# A nanobody against the SpoIIAA-like protein of Sediminitomix flava

Target, the SpoIIAA-like protein: MMSETMEVLKNKYCSLFHNKETETLDCIWNSQSYYMPEDEFKRFLLQVVDISTQEDANYIFCDNREFLFTMDDHFHQWHDINVAIPLSQNMRKMAFVQSPDFFTQVSVEQIFEEDHGKNMPVRHFEDSEEAKAWLLQN

Starting nanobody (VHH), numbered sequentially along the chain: QVQLVETGGGLVQPGGSLKLSCAASGSTFSILIMGWYRQAPGKQRELVATMLYDRILSSEDSVKGRFTISRDNAKNTVYLQMNSLKPEDTAVYYCNAKTRDRGRTEYWGQGTQVTVSS

Backbone model:
């Protein structure tokens, strides 16, 4: 029954898949994210917001095991306004598989710690199976 | 800054083996990814294999099963064990290190020649 998963977006840095049955978006990063310009990251995040609304997705799974982009201070404010608040309108949960780079992972956690009060639980995992299990449990 | 020094290149017969080493010195605390690229005459430099800490990120299909990348993070050294060498593996092999986002700086060694010839 997993044949309903479709790739809805792909760029040099990331692939985004949608499973209609579970209403989940899977964002799978690769190591080209080391070279990713901030503008391309912003553009991708806006596309995720658009897709989450159009497809009525309720869950996001992010595989950051090869994610190597580190966010700066100015990005944080932009993200809150343009990504976190709009996502909170539809998203029930987000799960991350952690980046192995400590500084990258800290920057991801700083962004989503600030989203904490928007009633969208976010958790970070070392294991992808645990992340998926948590994401889909009632 | 980071300095990279490759060793282990040389002339070998087809079917033979070589082990390349690349030792990093300088500001090594900032190194994220280490790996190997190669450049054959008249061709563009191509990725052979890279590692993010102890995780293998990528490995070229033509060398899978024959080449093994490994890394000793305490020594800031990456290795390339090359087995079953073929004439098409002839190239200059370059060590590469990628540092953390703020610098986004890649460092290259001077390269070591590998020649596979009868």
């Amino acid at each position: 029954m997993m044949s309903e998963t479709m790739e809805v977006l792909k760029n040099k840095y990331c692939s985004l898949f949608h499973n209609k049955e579970t209403e989940t978006l899977d964002c799978i990063w690769n190591s080209q994210s080391y070279y990713m310009p901030e503008d391309e990251f912003k553009r991708f995040l806006l596309q995720v917001v658009d897709i989450s609304t159009q497809e009525d997705a309720n869950y996001i799974f992010c595989d950051n095991r090869e994610f190597l982009f580190t966010m700066d201070d100015h990005f944080h404010q932009w993200h809150d306004i343009n990504v976190a608040i709009p996502l909170s309108q539809n998203m029930r949960k987000m799960a991350f598989v952690q980046s192995p780079d400590f500084f990258t992972q800290v920057s991801v956690e700083q962004i989503f710690e600030e989203d904490h009060g928007k009633n969208m639980p976010v958790r970070h995992f070392e294991d992808s199976e645990e992340a998926k299990a948590w994401l889909l449990q009632n | 800054q980071v300095q990279l020094v490759e060793t282990g290149g040389g002339l070998v017969q087809p079917g033979g083996s070589l082990k390349l080493s690349c030792a990093a010195s300088g500001s090594t605390f900032s190194i994220l990814i280490m790996g190997w690229y190669r450049q054959a005459p008249g061709k563009q430099r191509e990725l052979v294999a890279t590692m993010l800490y102890d995780r293998i990120l990528s490995s070229e299909d033509s060398v899978k099963g024959r080449f093994t990348i490994s890394r000793d993070n305490a020594k800031n050294t990456v290795y390339l064990q090359m087995n079953s060498l073929k004439p098409e593996d002839t190239a200059v092999y370059y060590c590469n290190a990628k540092t953390r986002d703020r610098g986004r700086t890649e460092y290259w060694g001077q390269g070591t020649q590998v020649t596979v010839s009868s």

Every structure here is modeled, and every binding outcome is a prediction scored from a model, not a measurement.

## CDR3 at the target's Tyr34 and Asp101

The first mutant has glutamate in place of the binder's Thr105, a CDR3 residue that only grazes target Tyr34. Predicted binding is essentially unchanged. Glu105 makes a backbone hydrogen bond to Tyr34, but such a bond need not depend on the side chain, and the added charge finds no partner. The starting design remains the parent sequence, the best so far and the basis for the next mutant.

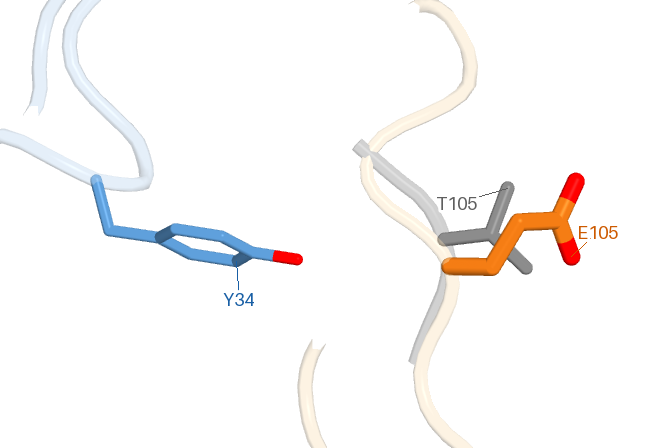
Glutamate in place of Thr105 near target Tyr34, with the old side chain in gray, the new one in orange and the target in blue. Dashes in these pictures mark polar contacts in a single prediction; the discussion ignores those that don't recur across predictions.

Also in CDR3, valine is tried in place of Arg100, which forms a salt bridge with target Asp101 and rests against target Phe103. The substitution is computed to be strongly unfavorable and is dropped. The mutant has no reliably modeled binding mode, probably because short, uncharged valine cannot replace arginine's reach or its pairing with a carboxylate.

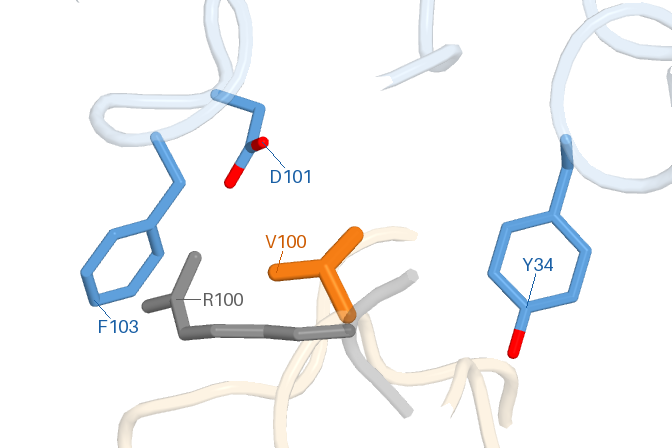
Valine in place of Arg100, with target Tyr34, Asp101 and Phe103.

## CDR1 and position 32

Leu32 of the binder's CDR1 lies against target Tyr34 and Asp101. With proline in its place, predicted binding is stronger, and this mutant becomes the parent sequence. Pro32 itself only brushes target Leu68 and Asp101, but contacts appear elsewhere: binder Phe29 settles against target Phe103, and binder Arg100 gains a hydrogen bond to target Thr70. Proline is compact and restricts the backbone, so it may help by shaping the loop and letting other residues fit better.

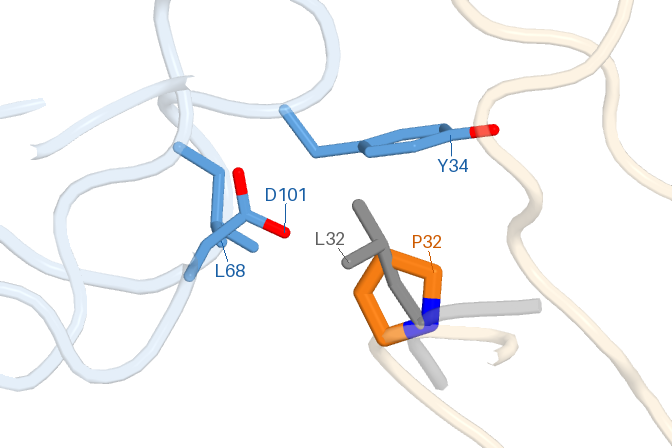
Proline in place of Leu32, with target Tyr34, Leu68 and Asp101.

The next mutant puts lysine in place of that Pro32, with its light touch on target Leu68 and Asp101. This is predicted to weaken binding sharply, so proline stays. No dependable arrangement of the complex emerges, although the nearby aspartate might seem to invite a positive charge. Since both leucine and proline are accommodated, the site may prefer a nonpolar residue to a long, charged one.

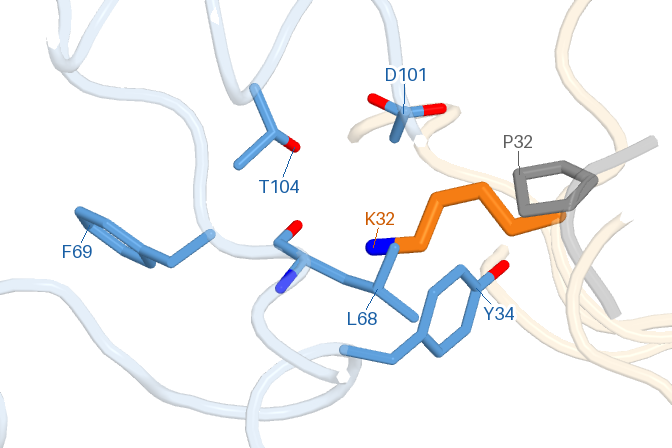
Lysine in place of Pro32, overlaid on the parent's pose, with target Tyr34, Leu68, Phe69, Asp101 and Thr104.

## Side chains of CDR2 and CDR3

In CDR2, arginine goes in place of Ile56, which has no consistent contact with the target. By the score, the mutant is level with the parent sequence, and it is not kept. Arg56 finds no lasting partner either, which likely explains why so large a chemical change matters so little.

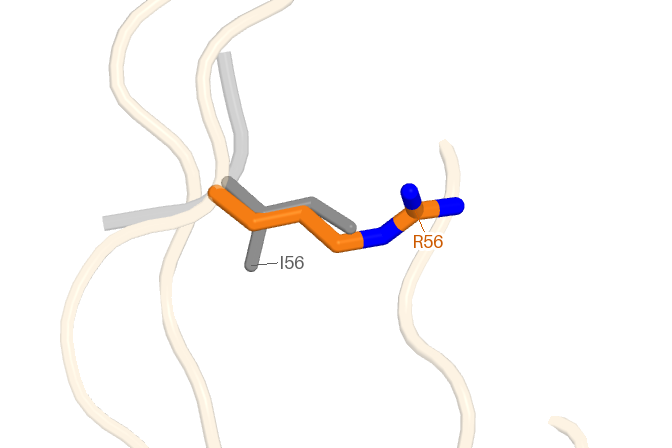
Arginine in place of Ile56, with no target residue close enough to be drawn.

Back in CDR3, tryptophan is tested in place of Thr105, which in the current parent sequence makes a backbone hydrogen bond to target Tyr34. The substitution is expected to hurt badly, and threonine is retained. The mutant cannot be placed on the target with confidence. Glutamate was tolerated here, so the difficulty may be the bulk of the rigid indole ring, which could disturb the close approach of the backbone.

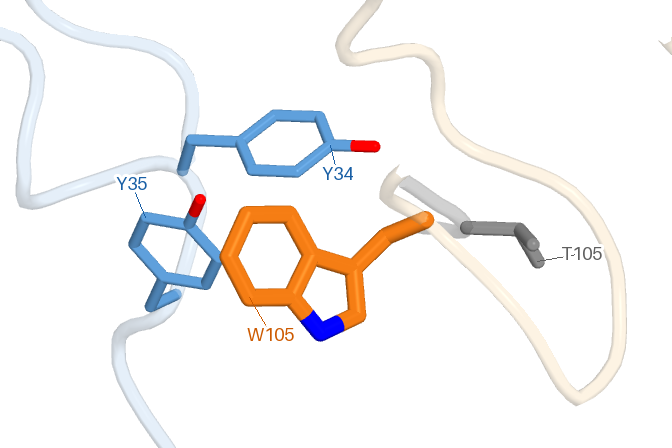
Tryptophan in place of Thr105, overlaid on the parent's pose, with target Tyr34 and Tyr35.

Another mutant carries leucine in place of binder Arg100. The arginine now hydrogen-bonds to target Thr70 and lies against target Asp101 and Phe103, keeping its salt bridge to the aspartate. Predicted binding is far weaker, and the substitution is set aside. As with valine, the model offers no trustworthy complex. Leucine is longer than valine but equally unable to form polar bonds, which suggests that the charged, hydrogen-bonding guanidinium group is what this site needs.

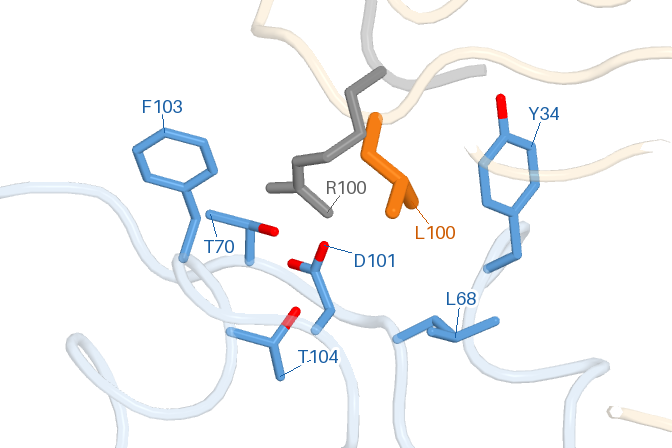
Leucine in place of Arg100, with target Tyr34, Leu68, Thr70, Asp101, Phe103 and Thr104.

Binder Arg55, in CDR2, has mixed surroundings: it forms a salt bridge with target Glu66 but sits near the like charge of target Arg65. Alanine in place of Arg55 is computed to be highly unfavorable and is not adopted. The mutant's position on the target becomes uncertain. Alanine removes both the attraction and the possible repulsion, and the result implies that the attraction is worth more.

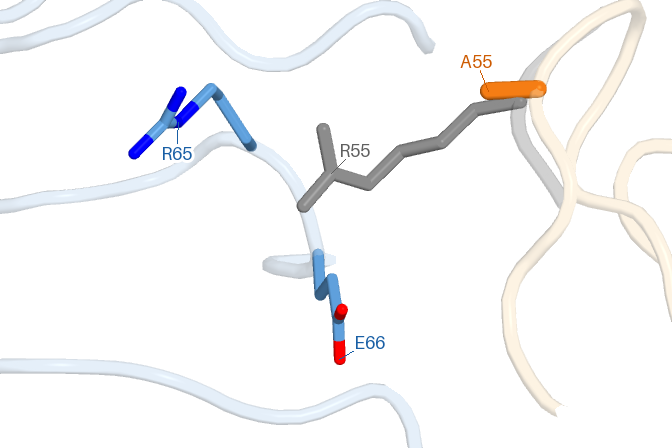
Alanine in place of Arg55, overlaid on the parent's pose, with target Arg65 and Glu66.

Glycine in place of Arg55 takes away the whole side chain that pairs with target Glu66 beside Arg65. This mutant is greatly inferior by the score, so the arginine remains. Again there is no well-defined binding mode. Glycine may also loosen the loop, but the simplest explanation covering both small residues is the loss of the salt bridge.

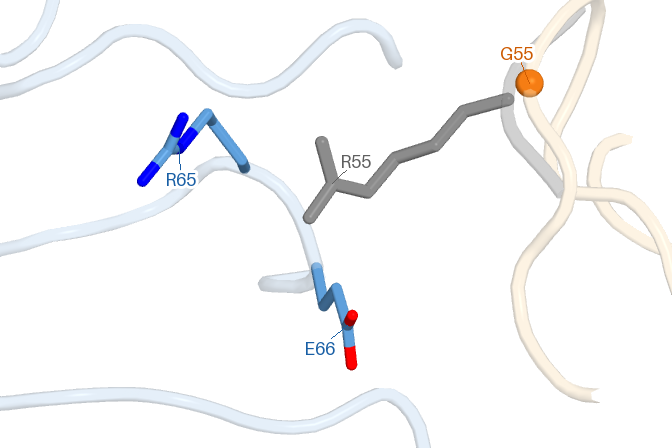
Glycine in place of Arg55, overlaid on the parent's pose, with target Arg65 and Glu66.

## The target's tyrosine pair and Leu68 patch

Lys98 of the binder's CDR3 leans on target Tyr34 and Tyr35, with no salt bridge for its charge. Leucine in place of Lys98 is predicted to strengthen binding, and it joins Pro32 in the parent sequence. Leu98 touches the same two tyrosines, while binder Arg100 loses its contact with target Phe103. The gain therefore seems to come from better-matched chemistry: leucine offers the aromatic rings a hydrocarbon surface without the cost of partly shielding a charge from water.

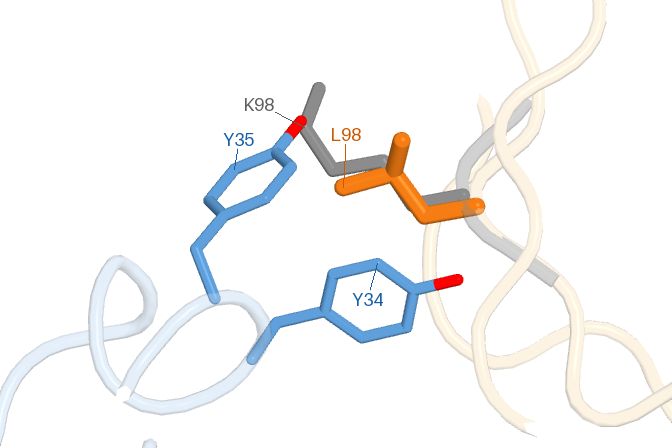
Leucine in place of Lys98, with target Tyr34 and Tyr35.

Phenylalanine is then tried in place of the binder's Leu52, a CDR2 residue nestled against target Glu66, Leu68 and Pro100. Predicted binding is much weaker, and leucine is kept. The model yields no convincing placement for the mutant. Both side chains are hydrophobic, so shape is the likelier problem, with a broad, flat ring fitting poorly where a smaller branched chain meets several neighbors.

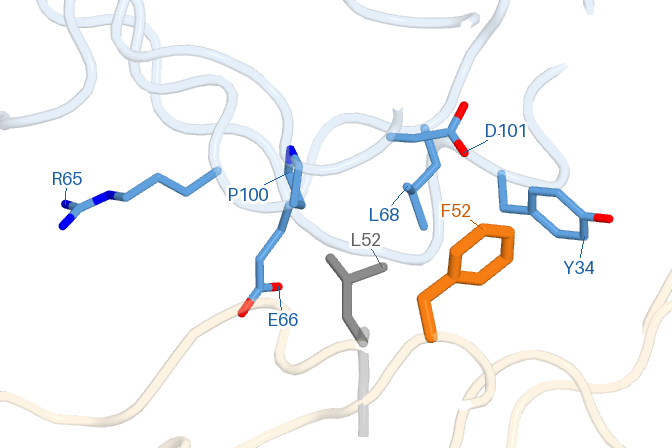
Phenylalanine in place of Leu52, with target Tyr34, Arg65, Glu66, Leu68, Pro100 and Asp101.

## Position 56 and the middle of CDR3

Arginine in place of binder Ile56 returns, now in the parent sequence containing Leu98, where the isoleucine still has no regular target contact. The substitution is expected neither to help nor to hurt, and it is left out. Arg56 again stays clear of the target. The neighboring Leu57 loses its contact with target Ser31, apparently at little cost.

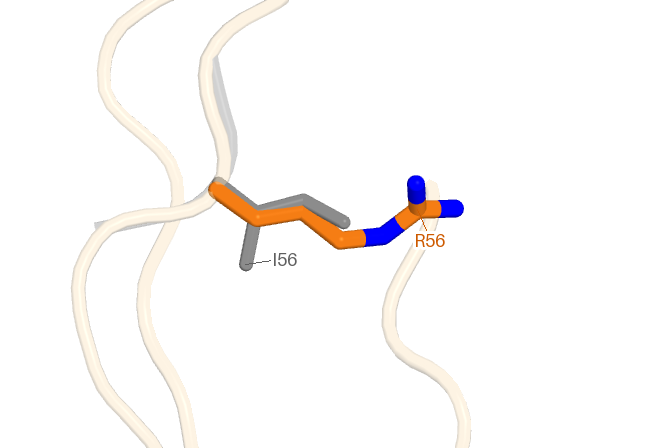
Arginine in place of Ile56 in the Leu98 background, with no target residue near enough to be shown.

The binder's Arg104, in CDR3, rests on target Tyr34. Lysine in its place leaves predicted binding about the same, and the parent sequence stands. Lys104 preserves the tyrosine contact. Both residues are long and positively charged, and the site appears not to distinguish between them.

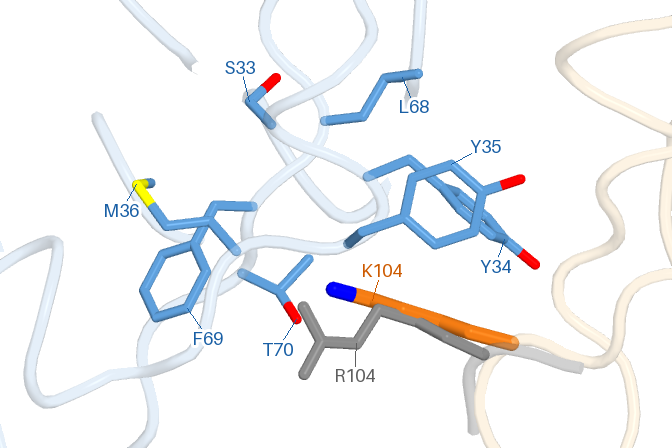
Lysine in place of Arg104, with target residues including Ser33, Tyr34, Tyr35 and Met36.

The binder has an Asp101 of its own, in CDR3, which makes no sustained contact with the target. Glycine in place of this aspartate is computed to be very unfavorable and is discarded. Gly101 does not engage the target either, so the contacts do not explain the result. One possibility is that the aspartate supports the loop conformation that presents the adjacent Arg100, and that glycine leaves the loop too flexible.

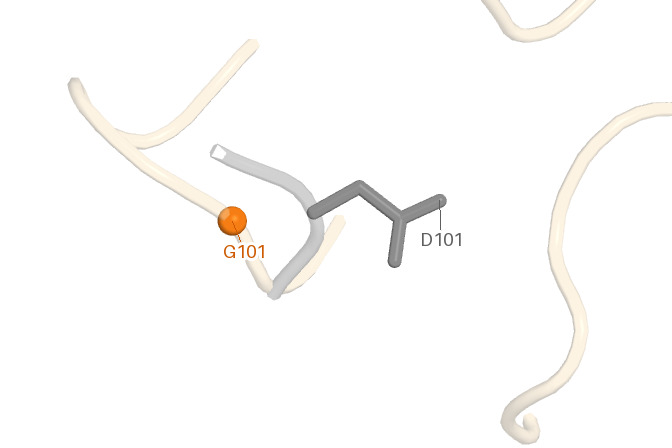
Glycine in place of binder Asp101, with no target residue close enough to be drawn.

Asparagine in place of binder Arg104 puts a short, neutral amide where the arginine lies against target Tyr34. The mutant is far superior by the score and becomes the parent sequence. Asn104 still touches Tyr34, and the only other contact change is that binder Leu57 parts from target Ser31, which does not account for the gain. Given that lysine behaved like arginine, the benefit may come from shedding length, positive charge or both.

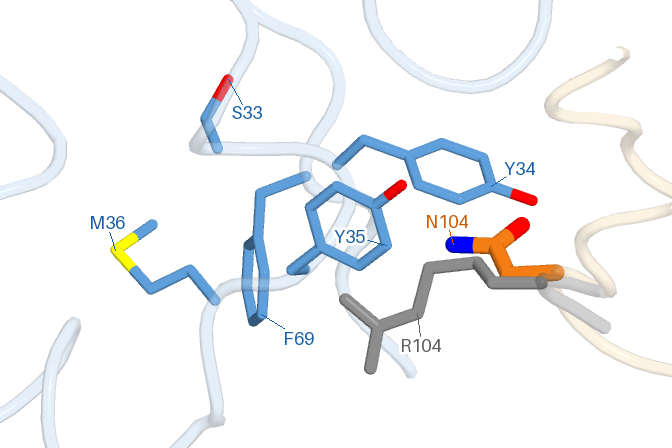
Asparagine in place of Arg104, with target Ser33, Tyr34, Tyr35, Met36 and Phe69.

## The interface as a whole

The best design carries proline in place of Leu32, leucine in place of Lys98 and asparagine in place of Arg104. Its interface is modeled with confidence, and its predicted binding is far stronger than that of the starting nanobody.

Final sequence: QVQLVETGGGLVQPGGSLKLSCAASGSTFSIPIMGWYRQAPGKQRELVATMLYDRILSSEDSVKGRFTISRDNAKNTVYLQMNSLKPEDTAVYYCNALTRDRGNTEYWGQGTQVTVSS

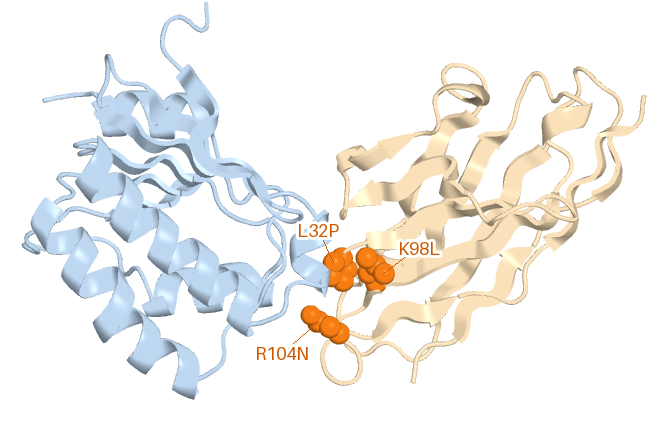
The whole final complex, with the target in pale blue, the binder in pale orange and the side chains that differ from the start as orange spheres.

At the target's helical Tyr34 and Tyr35, the predictions favor uncharged side chains at two binder positions: hydrophobic leucine at 98 and small, polar asparagine at 104. Binder Thr99 and Thr105 add backbone hydrogen bonds to Tyr34, and Glu106 hydrogen-bonds to Tyr35. Around target Leu68, they favor modestly sized nonpolar residues, with binder Pro32 and Leu52 working alongside Ile33. Binder Phe29 covers target Phe103, while Tyr53 meets target Pro100 and hydrogen-bonds to target Asp101, although residues 29, 33, 53, 99 and 106 were never varied.

Positive charge is favored where it has an acidic partner. Binder Arg55 pairs with target Glu66, and binder Arg100 pairs with target Asp101 while also hydrogen-bonding to target Thr104 and the backbone of Leu68. Binder position 56 accepts isoleucine or arginine alike. The predictions argue against trading Arg55 or Arg100 for smaller nonpolar residues, placing lysine at 32, adding aromatic bulk at 52 or 105, or replacing the binder's own Asp101 with glycine, even though that residue has no steady contact with the target.